# Editing a minibinder against a nematode receptor domain

The target is an ANF_receptor domain-containing protein from Rhabditida, an order of nematodes; the sequence used here may be only one domain of it. The binder is a 64-residue minibinder.

Target sequence: MLEFEVVPEFCLRNEQVDFTLGMPINQVITMLQNASRTIHSVELAYSDKDPLSRDIIIRLVKHGIRLYFEPNSQLLRLIEVYDLSNISLRYCSTIFSKPGDEADVSKVGACFGATYPGVYDKKQRLYELNWRGLSLSFTAPKETSTLQTSYVQGTGLGSLQFTNATPPLLAKMTVFKGSLSSPQ

Starting binder: MPTLRIFDDDLPPITEEQWDEVKASMDRYLRILKDAGADEAYNAGSDLFSFILANRDDFRLAGR

Structure prediction before any mutation:
């Protein structure tokens, strides 16, 4: 199990690797070669049909991380943690999510502060909260008829409440710079 | 579209026939960039592919 420091808008890093936004893909591959005793099952994918419209993707399959590289520059543009079952996340000095104790909305509000009201993606059943350079998505109940949400002015995060017994838990995180583009 | 595995000893080495297919994919990638006049992307792609080919033993094919 790996632990990473999350630096919104800048990087996802630990003692073995530093995935900094803007890093050239060759530098990332070399860094992963040097960390091969710790990071395994690394995939590299690219499009030979539409290379200017599709990101080059490095997947750290066993760690639930995808790295997206802008096709023209081949610079790292987006870092996605899509599976939190094997990864712990730290912000500053605080571990805010770890396997078996994933963050809820209240904990991320304490760590990252207030933000705009979240966006619910009904298809994926994810509730997404966005800060500059950071997006955190939480699982929502399967049946929306049991979903009860409210917004409490001044907190931004603590107002969202669900009526079921299982609180929404962190399921996905992205780190990015500038305008967020959809992953390819 | 090829998917390469890096540093995966559990997969068999890429055969020369498979490398021919990967190289053809790389050539298609670079040709599209050349035809589009995307010189910086072409140079970066060429450098990436040269790195992969210089380190062939570190790569495998994903099962897709």
């Amino acid at each position: 199990m790996l632990e990473f420091e999350v630096v919104p808008e800048f990087c996802l890093r630990n003692e073995q690797v530093d995935f900094t936004l803007g890093m050239p893909i060759n530098q990332v591959i070399t860094m992963l070669q040097n960390a091969s005793r710790t990071i395994h099952s690394v995939e590299l994918a690219y499009s030979d049909k539409d290379p200017l419209s599709r990101d080059i993707i490095i997947r750290l399959v066993k760690h639930g991380i995808r790295l997206y590289f802008e096709p023209n520059s081949q610079l790292l543009r987006l870092i996605e943690v899509y599976d939190l079952s094997n990864i712990s996340l730290r912000y500053c000095s605080t571990i805010f999510s770890k396997p078996g104790d994933e963050a809820d909305v209240s904990k991320v509000g304490a760590c990252f502060g207030a933000t705009y009201p979240g966006v619910y993606d009904k298809k994926q059943r994810l509730y997404e909260l966005n800060w500059r350079g950071l997006s955190l998505s939480f699982t929502a109940p399967k049946e929306t008829s049991t979903l009860q949400t409210s917004y409490v002015q001044g907190t931004g995060l603590g107002s969202l409440q669900f009526t079921n017994a299982t609180p929404p838990l962190l399921a996905k995180m992205t780190v990015f710079k500038g305008s967020l583009s959809s992953p390819q | 579209m090829p998917t390469l595995r890096i540093f995966d000893d559990d997969l068999p080495p890429i055969t020369e026939e498979q490398w021919d297919e990967v190289k053809a994919s790389m050539d298609r990638y670079l040709r599209i960039l050349k035809d589009a006049g995307a010189d910086e992307a072409y140079n970066a792609g060429s450098d990436l592919f040269s790195f992969i080919l210089a380190n062939r033993d570190d790569f495998r094919l994903a099962g897709r």

The site on the target combines a helix (Ile25 to Gln33), a strand (Val42 to Tyr46) and the loop that follows it (Ser47 to Leu52), with Ile56, Arg59 and the stretch from Pro71 to Gln74 nearby. It offers greasy patches, a few charges and an exposed strand edge.

The starting binder lays its first strand along the target's strand, with backbone hydrogen bonds from Leu4 to the target's Leu44 and from Ile6 to its Val42. The binder's first helix covers the loop: Arg28 forms a salt bridge with the target's Asp48, while Tyr29, Ile32 and Leu33 rest on Pro51 and its neighbors. The second helix adds Phe49 against the target's Tyr46 and Phe51 against its Ile29.

Structures and binding changes alike are computed here; nothing was measured. Each candidate is compared with the reference, the best design so far.

## Phenylalanine 7 to leucine, tyrosine 29 to tryptophan

If phenylalanine 7 becomes leucine and tyrosine 29 becomes tryptophan, the binder is predicted to bind the target worse. The reference stays as it was. Leu7 still touches the target's Gln33 and Ser36, and Trp29 still sits on its Tyr46 and Pro51, so the contacts don't explain the drop. With two mutations made together, neither can be singled out.

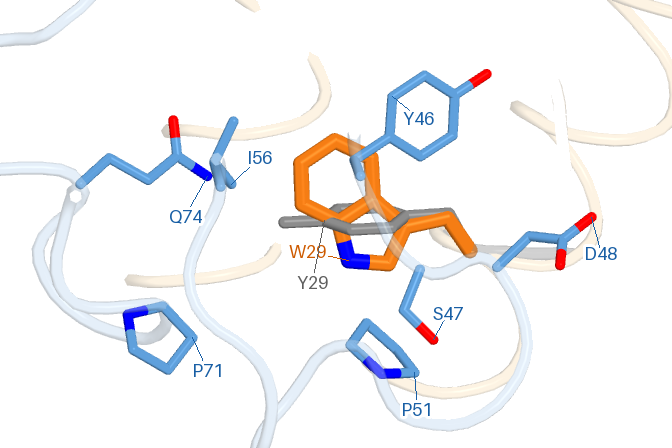
Close-up of tyrosine 29 to tryptophan, with the old side chain in gray, the new one in orange and target residues including Tyr46, Asp48 and Pro51 in blue. Here and below, any dashes link polar atoms that lie close in one sampled model; only those that persist from model to model count as bonds in the text.

## Leucine 4 to glutamate

The binder with leucine 4 changed to glutamate should bind the target far less avidly than the reference, which is kept. The strand's backbone hydrogen bond to the target's Leu44 survives, and Glu4 gains a salt bridge with the target's Arg59. But it also brings a negative charge close to the target's Glu43, and that repulsion probably contributes to the loss. Nearby, the binder's Thr3 lets go of the same Glu43.

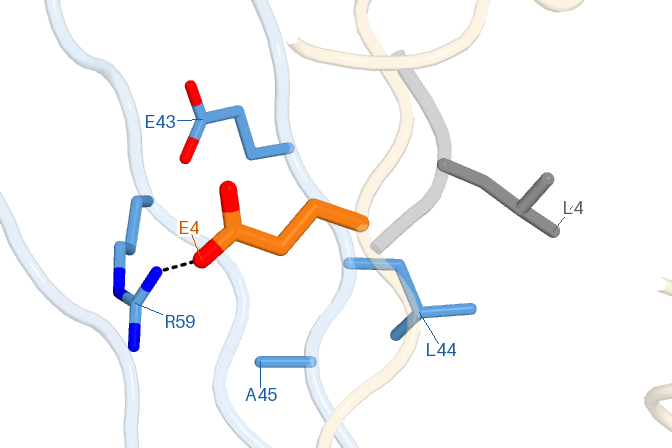
Close-up of leucine 4 to glutamate, with the target's Glu43, Leu44, Ala45 and Arg59.

## Threonine 3 to aspartate, leucine 4 to isoleucine

Swap in aspartate for threonine 3 and isoleucine for leucine 4, and the binder is predicted to end up weaker. The reference is unchanged. Thr3 had rested on the target's Glu43; Asp3 makes only faint contact with residues around Tyr46. Ile4 reaches Tyr46, but the backbone hydrogen bond to the target's Leu44 is gone. Losing that strand pairing may matter, though the pair can't be untangled.

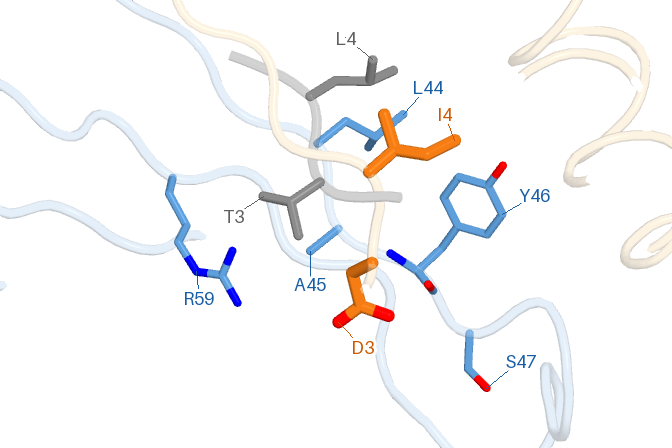
Close-up of threonine 3 to aspartate and leucine 4 to isoleucine, the old binder laid onto the new pose, with the target's Leu44, Ala45, Tyr46, Ser47 and Arg59.

## Phenylalanine 59 to tryptophan

The model suggests that changing phenylalanine 59 to tryptophan leaves affinity for the target higher than before, and this candidate becomes the reference. Phe59, in a loop near the binder's end, had no steady contact with the target. Trp59 lies against the target's Leu44, a greasy partner that suits a larger aromatic ring. The mutation was made alone, so the predicted gain belongs to it.

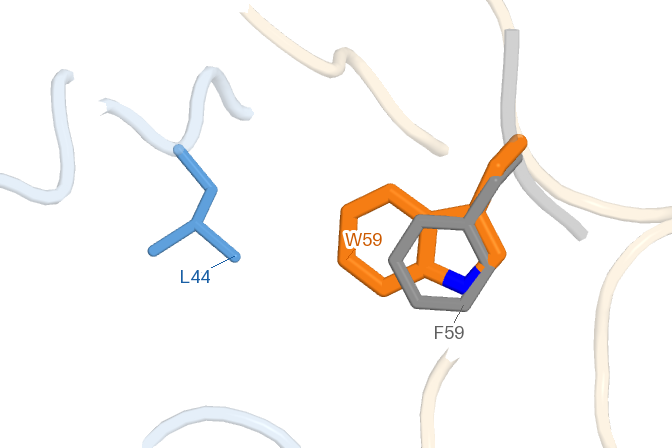
Close-up of phenylalanine 59 to tryptophan, with the target's Leu44.

## Arginine 5 to lysine, aspartate 8 to methionine

If arginine 5 becomes lysine and aspartate 8 becomes methionine, the binder is predicted to bind the target worse, so the reference stands. Lys5 still touches the target's Glu43 but loses the salt bridge Arg5 had there. Asp8 gives up a hydrogen bond to the target's Ser41; Met8 instead meets Gln33 and Val42. Meanwhile the binder's Phe7 loses its hold on the target's Leu32, Gln33 and Ser36. Any of these losses could be responsible.

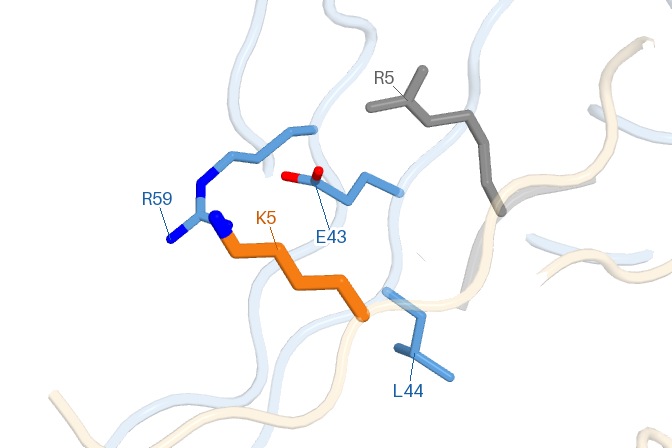
Close-up of arginine 5 to lysine, the old binder laid onto the new pose, with the target's Glu43, Leu44 and Arg59.

## Leucine 48 to proline

The binder with leucine 48 changed to proline should bind the target far less avidly than the reference, which carries on unchanged. Pro48 still touches the target's Ile25, as Leu48 did. The losses are elsewhere: Arg28 no longer rests on Asp48, Ile32 on Lys49, or Ala44 on Gln74. Proline fits poorly inside a helix, so a disturbed second helix is a likely cause.

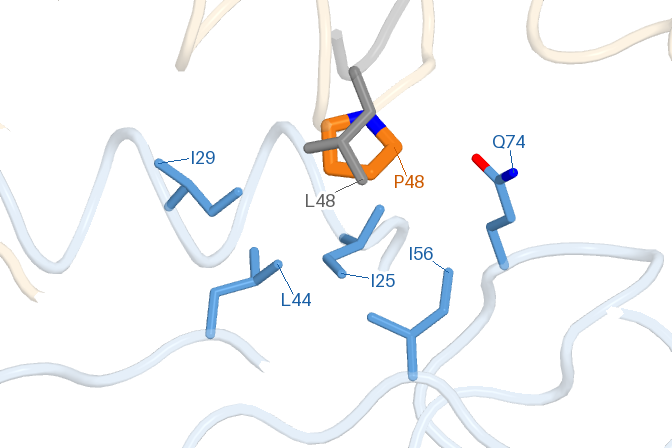
Close-up of leucine 48 to proline, with the target's Ile25, Ile29, Leu44, Ile56 and Gln74.

## Arginine 5 to serine

Swap in serine for arginine 5, and the binder is predicted to end up binding just like the reference, which is not replaced. Arg5 had a salt bridge with the target's Glu43, yet it also sat close to the like-charged Arg59. Ser5 has neither interaction and only grazes the strand. The attraction and repulsion removed together may roughly cancel.

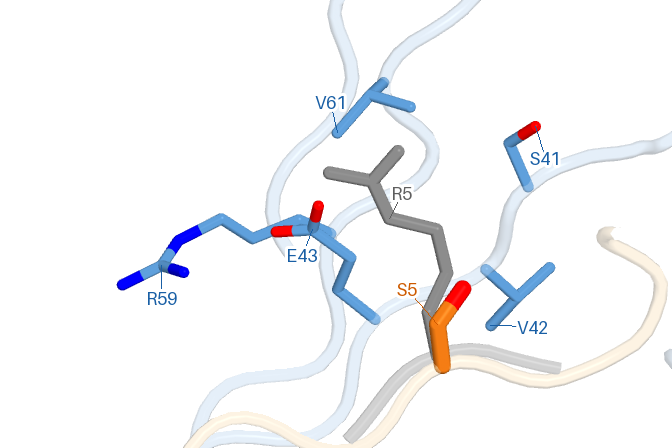
Close-up of arginine 5 to serine, with the target's Ser41, Val42, Glu43, Arg59 and Val61.

## Phenylalanine 7 to isoleucine, alanine 36 to tyrosine

The model suggests that changing phenylalanine 7 to isoleucine and alanine 36 to tyrosine leaves affinity for the target far lower than before. The reference holds. In it, Phe7 touches the target's Leu32, Gln33, Ser36 and Val42, while Ala36 only brushes Leu52. The candidate has no reliable predicted placement on the target, so there are no new contacts to compare and no way to assign blame.

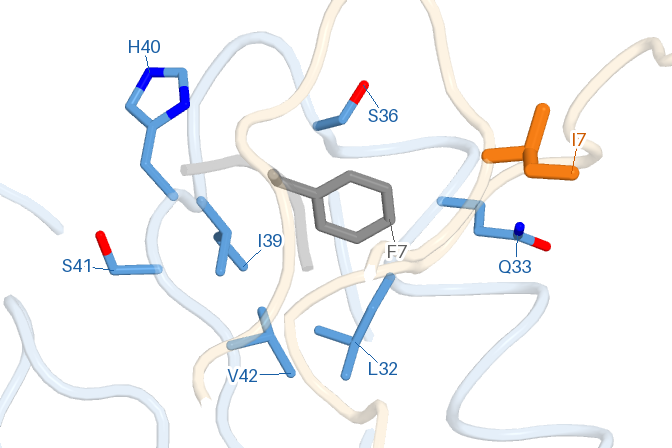
Close-up of phenylalanine 7 to isoleucine, the variant laid onto the earlier design's pose, with target residues including Leu32, Gln33, Ser36 and Val42.

## Valine 22 to alanine, isoleucine 32 to tyrosine

If valine 22 becomes alanine and isoleucine 32 becomes tyrosine, the binder is predicted to bind the target worse, and the reference remains. Position 22 lies at the fringe, grazing the target's Tyr46 either way. Ile32 had covered Lys49 and Pro51; Tyr32 covers Pro51 and Leu52 and adds a hydrogen bond to Asp50. Elsewhere, Ala38 loses the target's Leu52 and Ile52 loses its Leu44. Those lost greasy contacts may outweigh the new hydrogen bond.

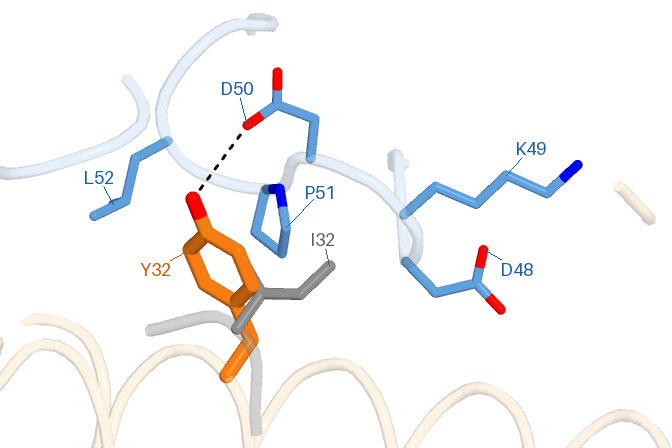
Close-up of isoleucine 32 to tyrosine, with the target's Asp48, Lys49, Asp50, Pro51 and Leu52.

## Arginine 28 to tryptophan, phenylalanine 51 to threonine

The binder with arginine 28 changed to tryptophan and phenylalanine 51 to threonine should bind the target less avidly than the reference, which is retained. Trp28 stays on the target's Asp48 and hydrogen-bonds to its backbone, but can't replace the salt bridge. Phe51 had filled space against Ile29 and Gln33; the small Thr51 hardly reaches the target. Both changes look costly, but their shares are unknown.

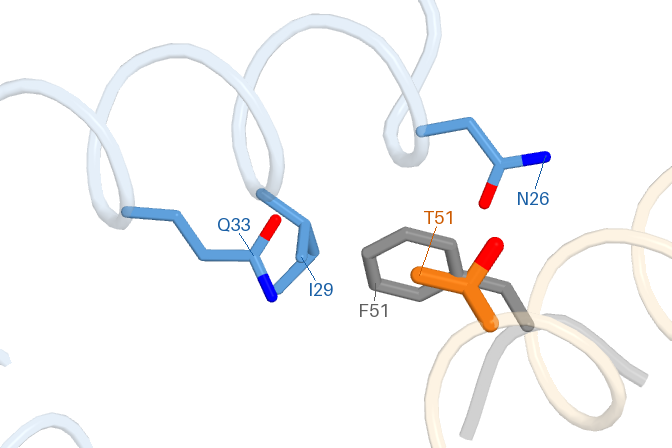
Close-up of phenylalanine 51 to threonine, with the target's Asn26, Ile29 and Gln33.

## Methionine 1 to arginine, serine 25 to lysine

Swap in arginine for methionine 1 and lysine for serine 25, and the binder is predicted to end up far weaker. The reference keeps its place. There, Met1 lies against the target's Asp48, and Ser25 hydrogen-bonds to Tyr46 and Asp48. Two added positive charges near an aspartate might seem helpful, but the model finds no dependable pose, and the cause stays open.

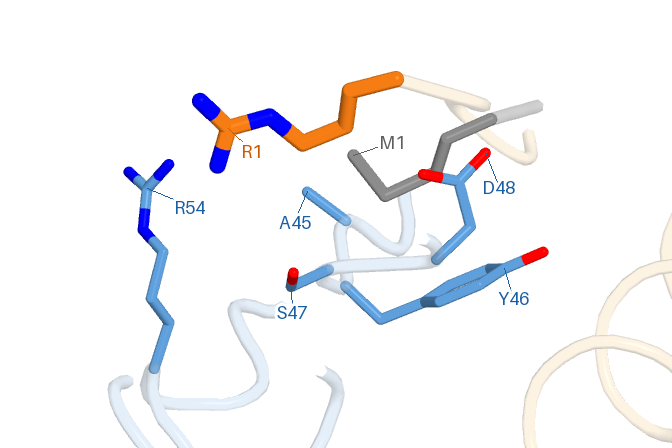
Close-up of methionine 1 to arginine, with the target's Ala45, Tyr46, Ser47, Asp48 and Arg54.

## Leucine 33 to methionine, leucine 48 to methionine

The model suggests that changing leucines 33 and 48 to methionine leaves affinity for the target where it was, and the reference is not replaced. Met33 keeps the contacts with the target's Pro51 and Leu52. Met48 keeps Ile25 and also reaches Leu44 and Ile56. Methionine is greasy and similar in size to leucine, which fits the small predicted effect.

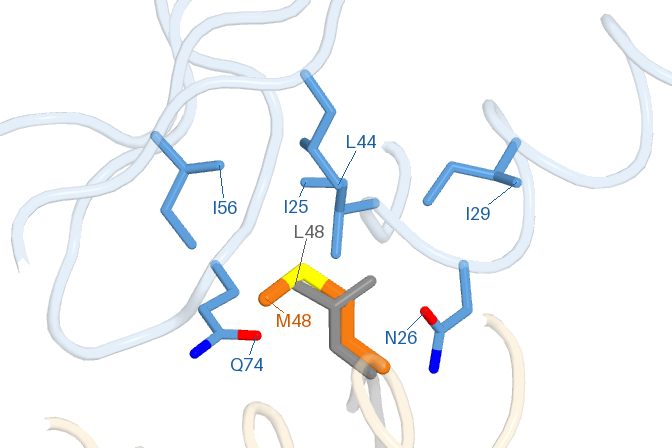
Close-up of leucine 48 to methionine, with target residues including Ile25, Leu44 and Ile56.

## Proline 2 to threonine, leucine 33 to valine

If proline 2 becomes threonine and leucine 33 becomes valine, the binder is predicted to bind the target better, and the pair is carried forward in a new reference. Pro2 had only grazed the target's Tyr46. Thr2 settles against it and adds a backbone hydrogen bond, which proline, lacking a backbone N–H, is less suited to make. Val33 keeps Leu33's contacts with Pro51 and Leu52. The new bond makes Thr2 the likelier source of the gain, but the pair was not separated.

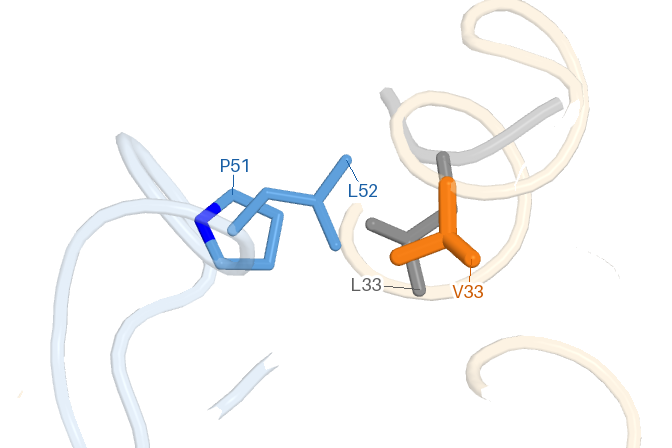
Close-up of leucine 33 to valine, with the target's Pro51 and Leu52.

## Phenylalanine 49 to methionine

The binder with phenylalanine 49 changed to methionine should bind the target less avidly than the reference, which stays. Both side chains lie against the target's Tyr46, and Ser25 even gains a hydrogen bond to Asp48. What disappears is the aromatic ring, so an aromatic partner for Tyr46 may be worth more here than a flexible greasy one.

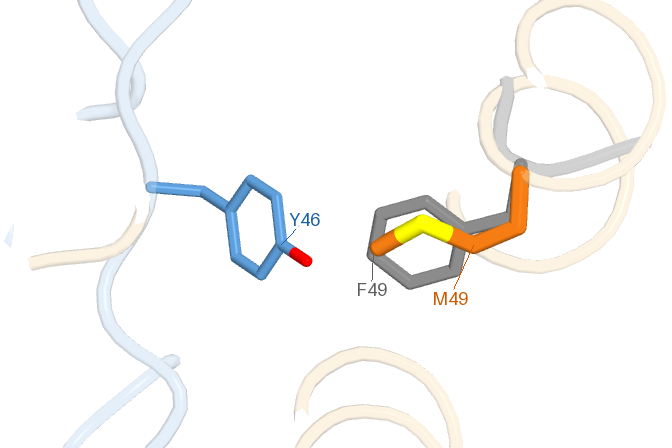
Close-up of phenylalanine 49 to methionine, with the target's Tyr46.

## Methionine 1 to isoleucine, leucine 4 to tryptophan

Swap in isoleucine for methionine 1 and tryptophan for leucine 4, and the binder is predicted to end up weaker. The reference is kept. Ile1 loses the target's Ala45 but holds Tyr46 and Ser47. Trp4 retains the backbone hydrogen bond to Leu44 and adds side-chain contact with Leu44 and Tyr46. On contacts alone this looks no poorer, so the prediction goes unexplained.

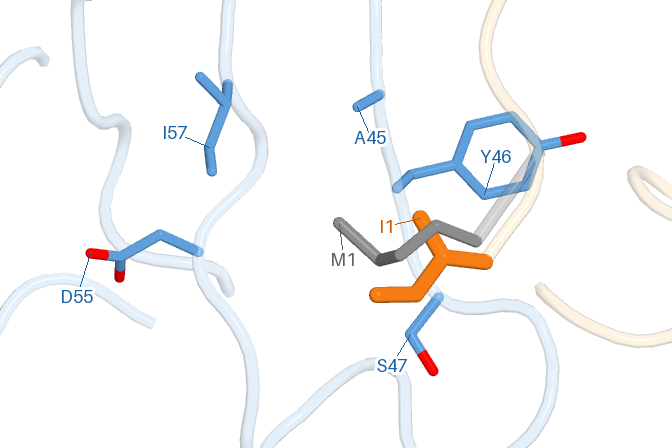
Close-up of methionine 1 to isoleucine, with the target's Ala45, Tyr46, Ser47, Asp55 and Ile57.

## Threonine 2 to tryptophan, valine 33 to leucine

The model suggests that changing threonine 2 to tryptophan and valine 33 back to leucine leaves affinity for the target where it was, so the reference is not replaced. Trp2 keeps the backbone hydrogen bond to the target's Tyr46 and adds contact and a hydrogen bond with Asp48. Leu33 touches the same Pro51 and Leu52 as Val33. The additional contacts bring no predicted gain.

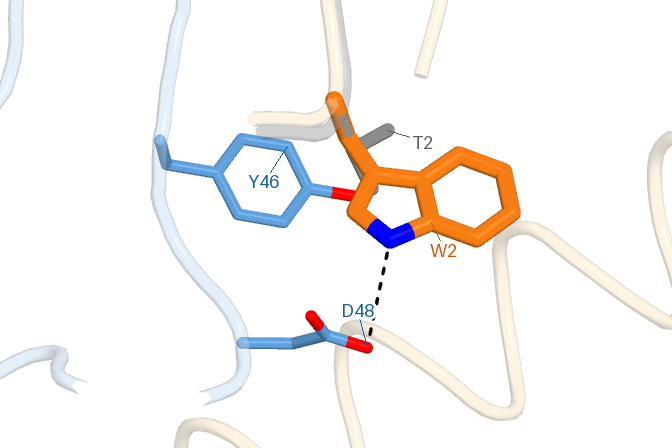
Close-up of threonine 2 to tryptophan, with the target's Tyr46 and Asp48.

## Leucine 4 to histidine, phenylalanine 51 to asparagine

If leucine 4 becomes histidine and phenylalanine 51 becomes asparagine, the binder is predicted to bind the target worse, and the reference persists. His4 keeps the backbone hydrogen bond to Leu44 and gains one to Tyr46. Asn51 trades Phe51's greasy contact with Ile29 for a hydrogen bond to Asn26. Trp59 and Ile52 both come off the target's Leu44. Less greasy contact is a plausible reason, shared between the two mutations.

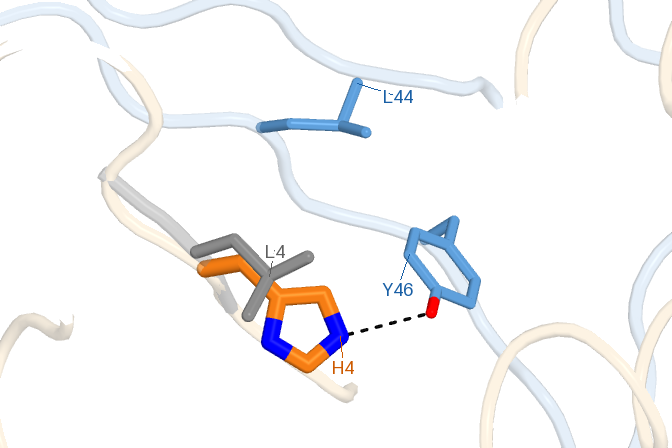
Close-up of leucine 4 to histidine, with the target's Leu44 and Tyr46.

## Isoleucine 6 to phenylalanine, phenylalanine 7 to glycine

The binder with isoleucine 6 changed to phenylalanine and phenylalanine 7 to glycine should bind the target more avidly than the reference, and it takes over that role. Ile6 had touched only the target's Val42. Phe6 keeps the backbone hydrogen bond there and also covers Ile29, Leu32 and Gln33. Gly7 gives up nearly everything Phe7 held. In effect the aromatic ring moves one position along, and the larger greasy contact at position 6 probably helps, though the two were tested only together.

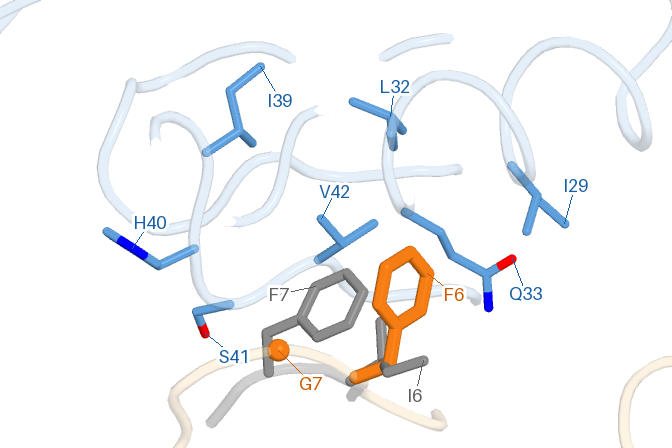
Close-up of isoleucine 6 to phenylalanine and phenylalanine 7 to glycine, with target residues including Ile29, Leu32, Gln33, Ser41 and Val42.

## The best design

This last candidate is the best overall, predicted to bind far better than the starting binder. It carries Thr2, Phe6, Gly7, Val33 and Trp59.

Final binder: MTTLRFGDDDLPPITEEQWDEVKASMDRYLRIVKDAGADEAYNAGSDLFSFILANRDDWRLAGR

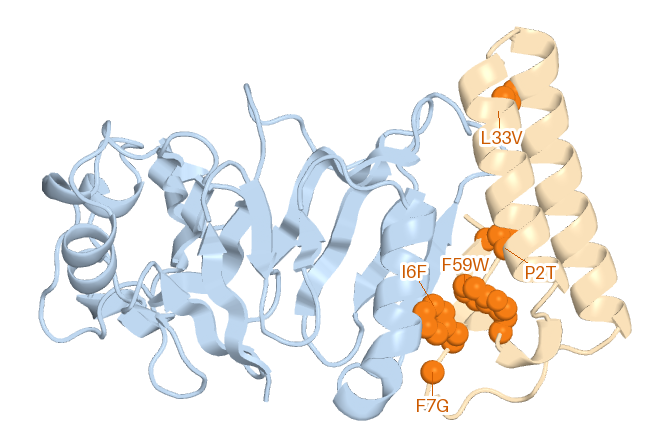
The whole final complex, target in pale blue and binder in pale orange, with the side chains that differ from the start as orange spheres.

## What this target wants from a binder

The predictions favor a first strand that pairs with the target's Val42 to Tyr46. Threonine at position 2 suits that pairing, and tryptophan there seems tolerated. Leucine 4 is best left alone: glutamate is predicted to be very costly, and isoleucine, tryptophan and histidine all came with losses, though alongside other mutations. Arginine 5 looks replaceable by serine, despite its salt bridge.

Against the target's helix, the predictions favor a phenylalanine at position 6 with glycine at 7, tested as a pair. Phenylalanine 51 also seems worth keeping, since both polar replacements appeared in weaker candidates.

Over the loop, position 33 needs something greasy and accepts leucine, methionine or valine. Arginine 28, tyrosine 29 and isoleucine 32 are sensible to keep, although each was changed only alongside another residue. Around the target's Tyr46 and Leu44, the clearest preferences are aromatic: phenylalanine at 49 and tryptophan at 59.

The main things to avoid are a negative charge beside the target's Glu43 and a proline within the second helix. Extra contacts alone are a poor guide: several candidates gained them with no predicted benefit.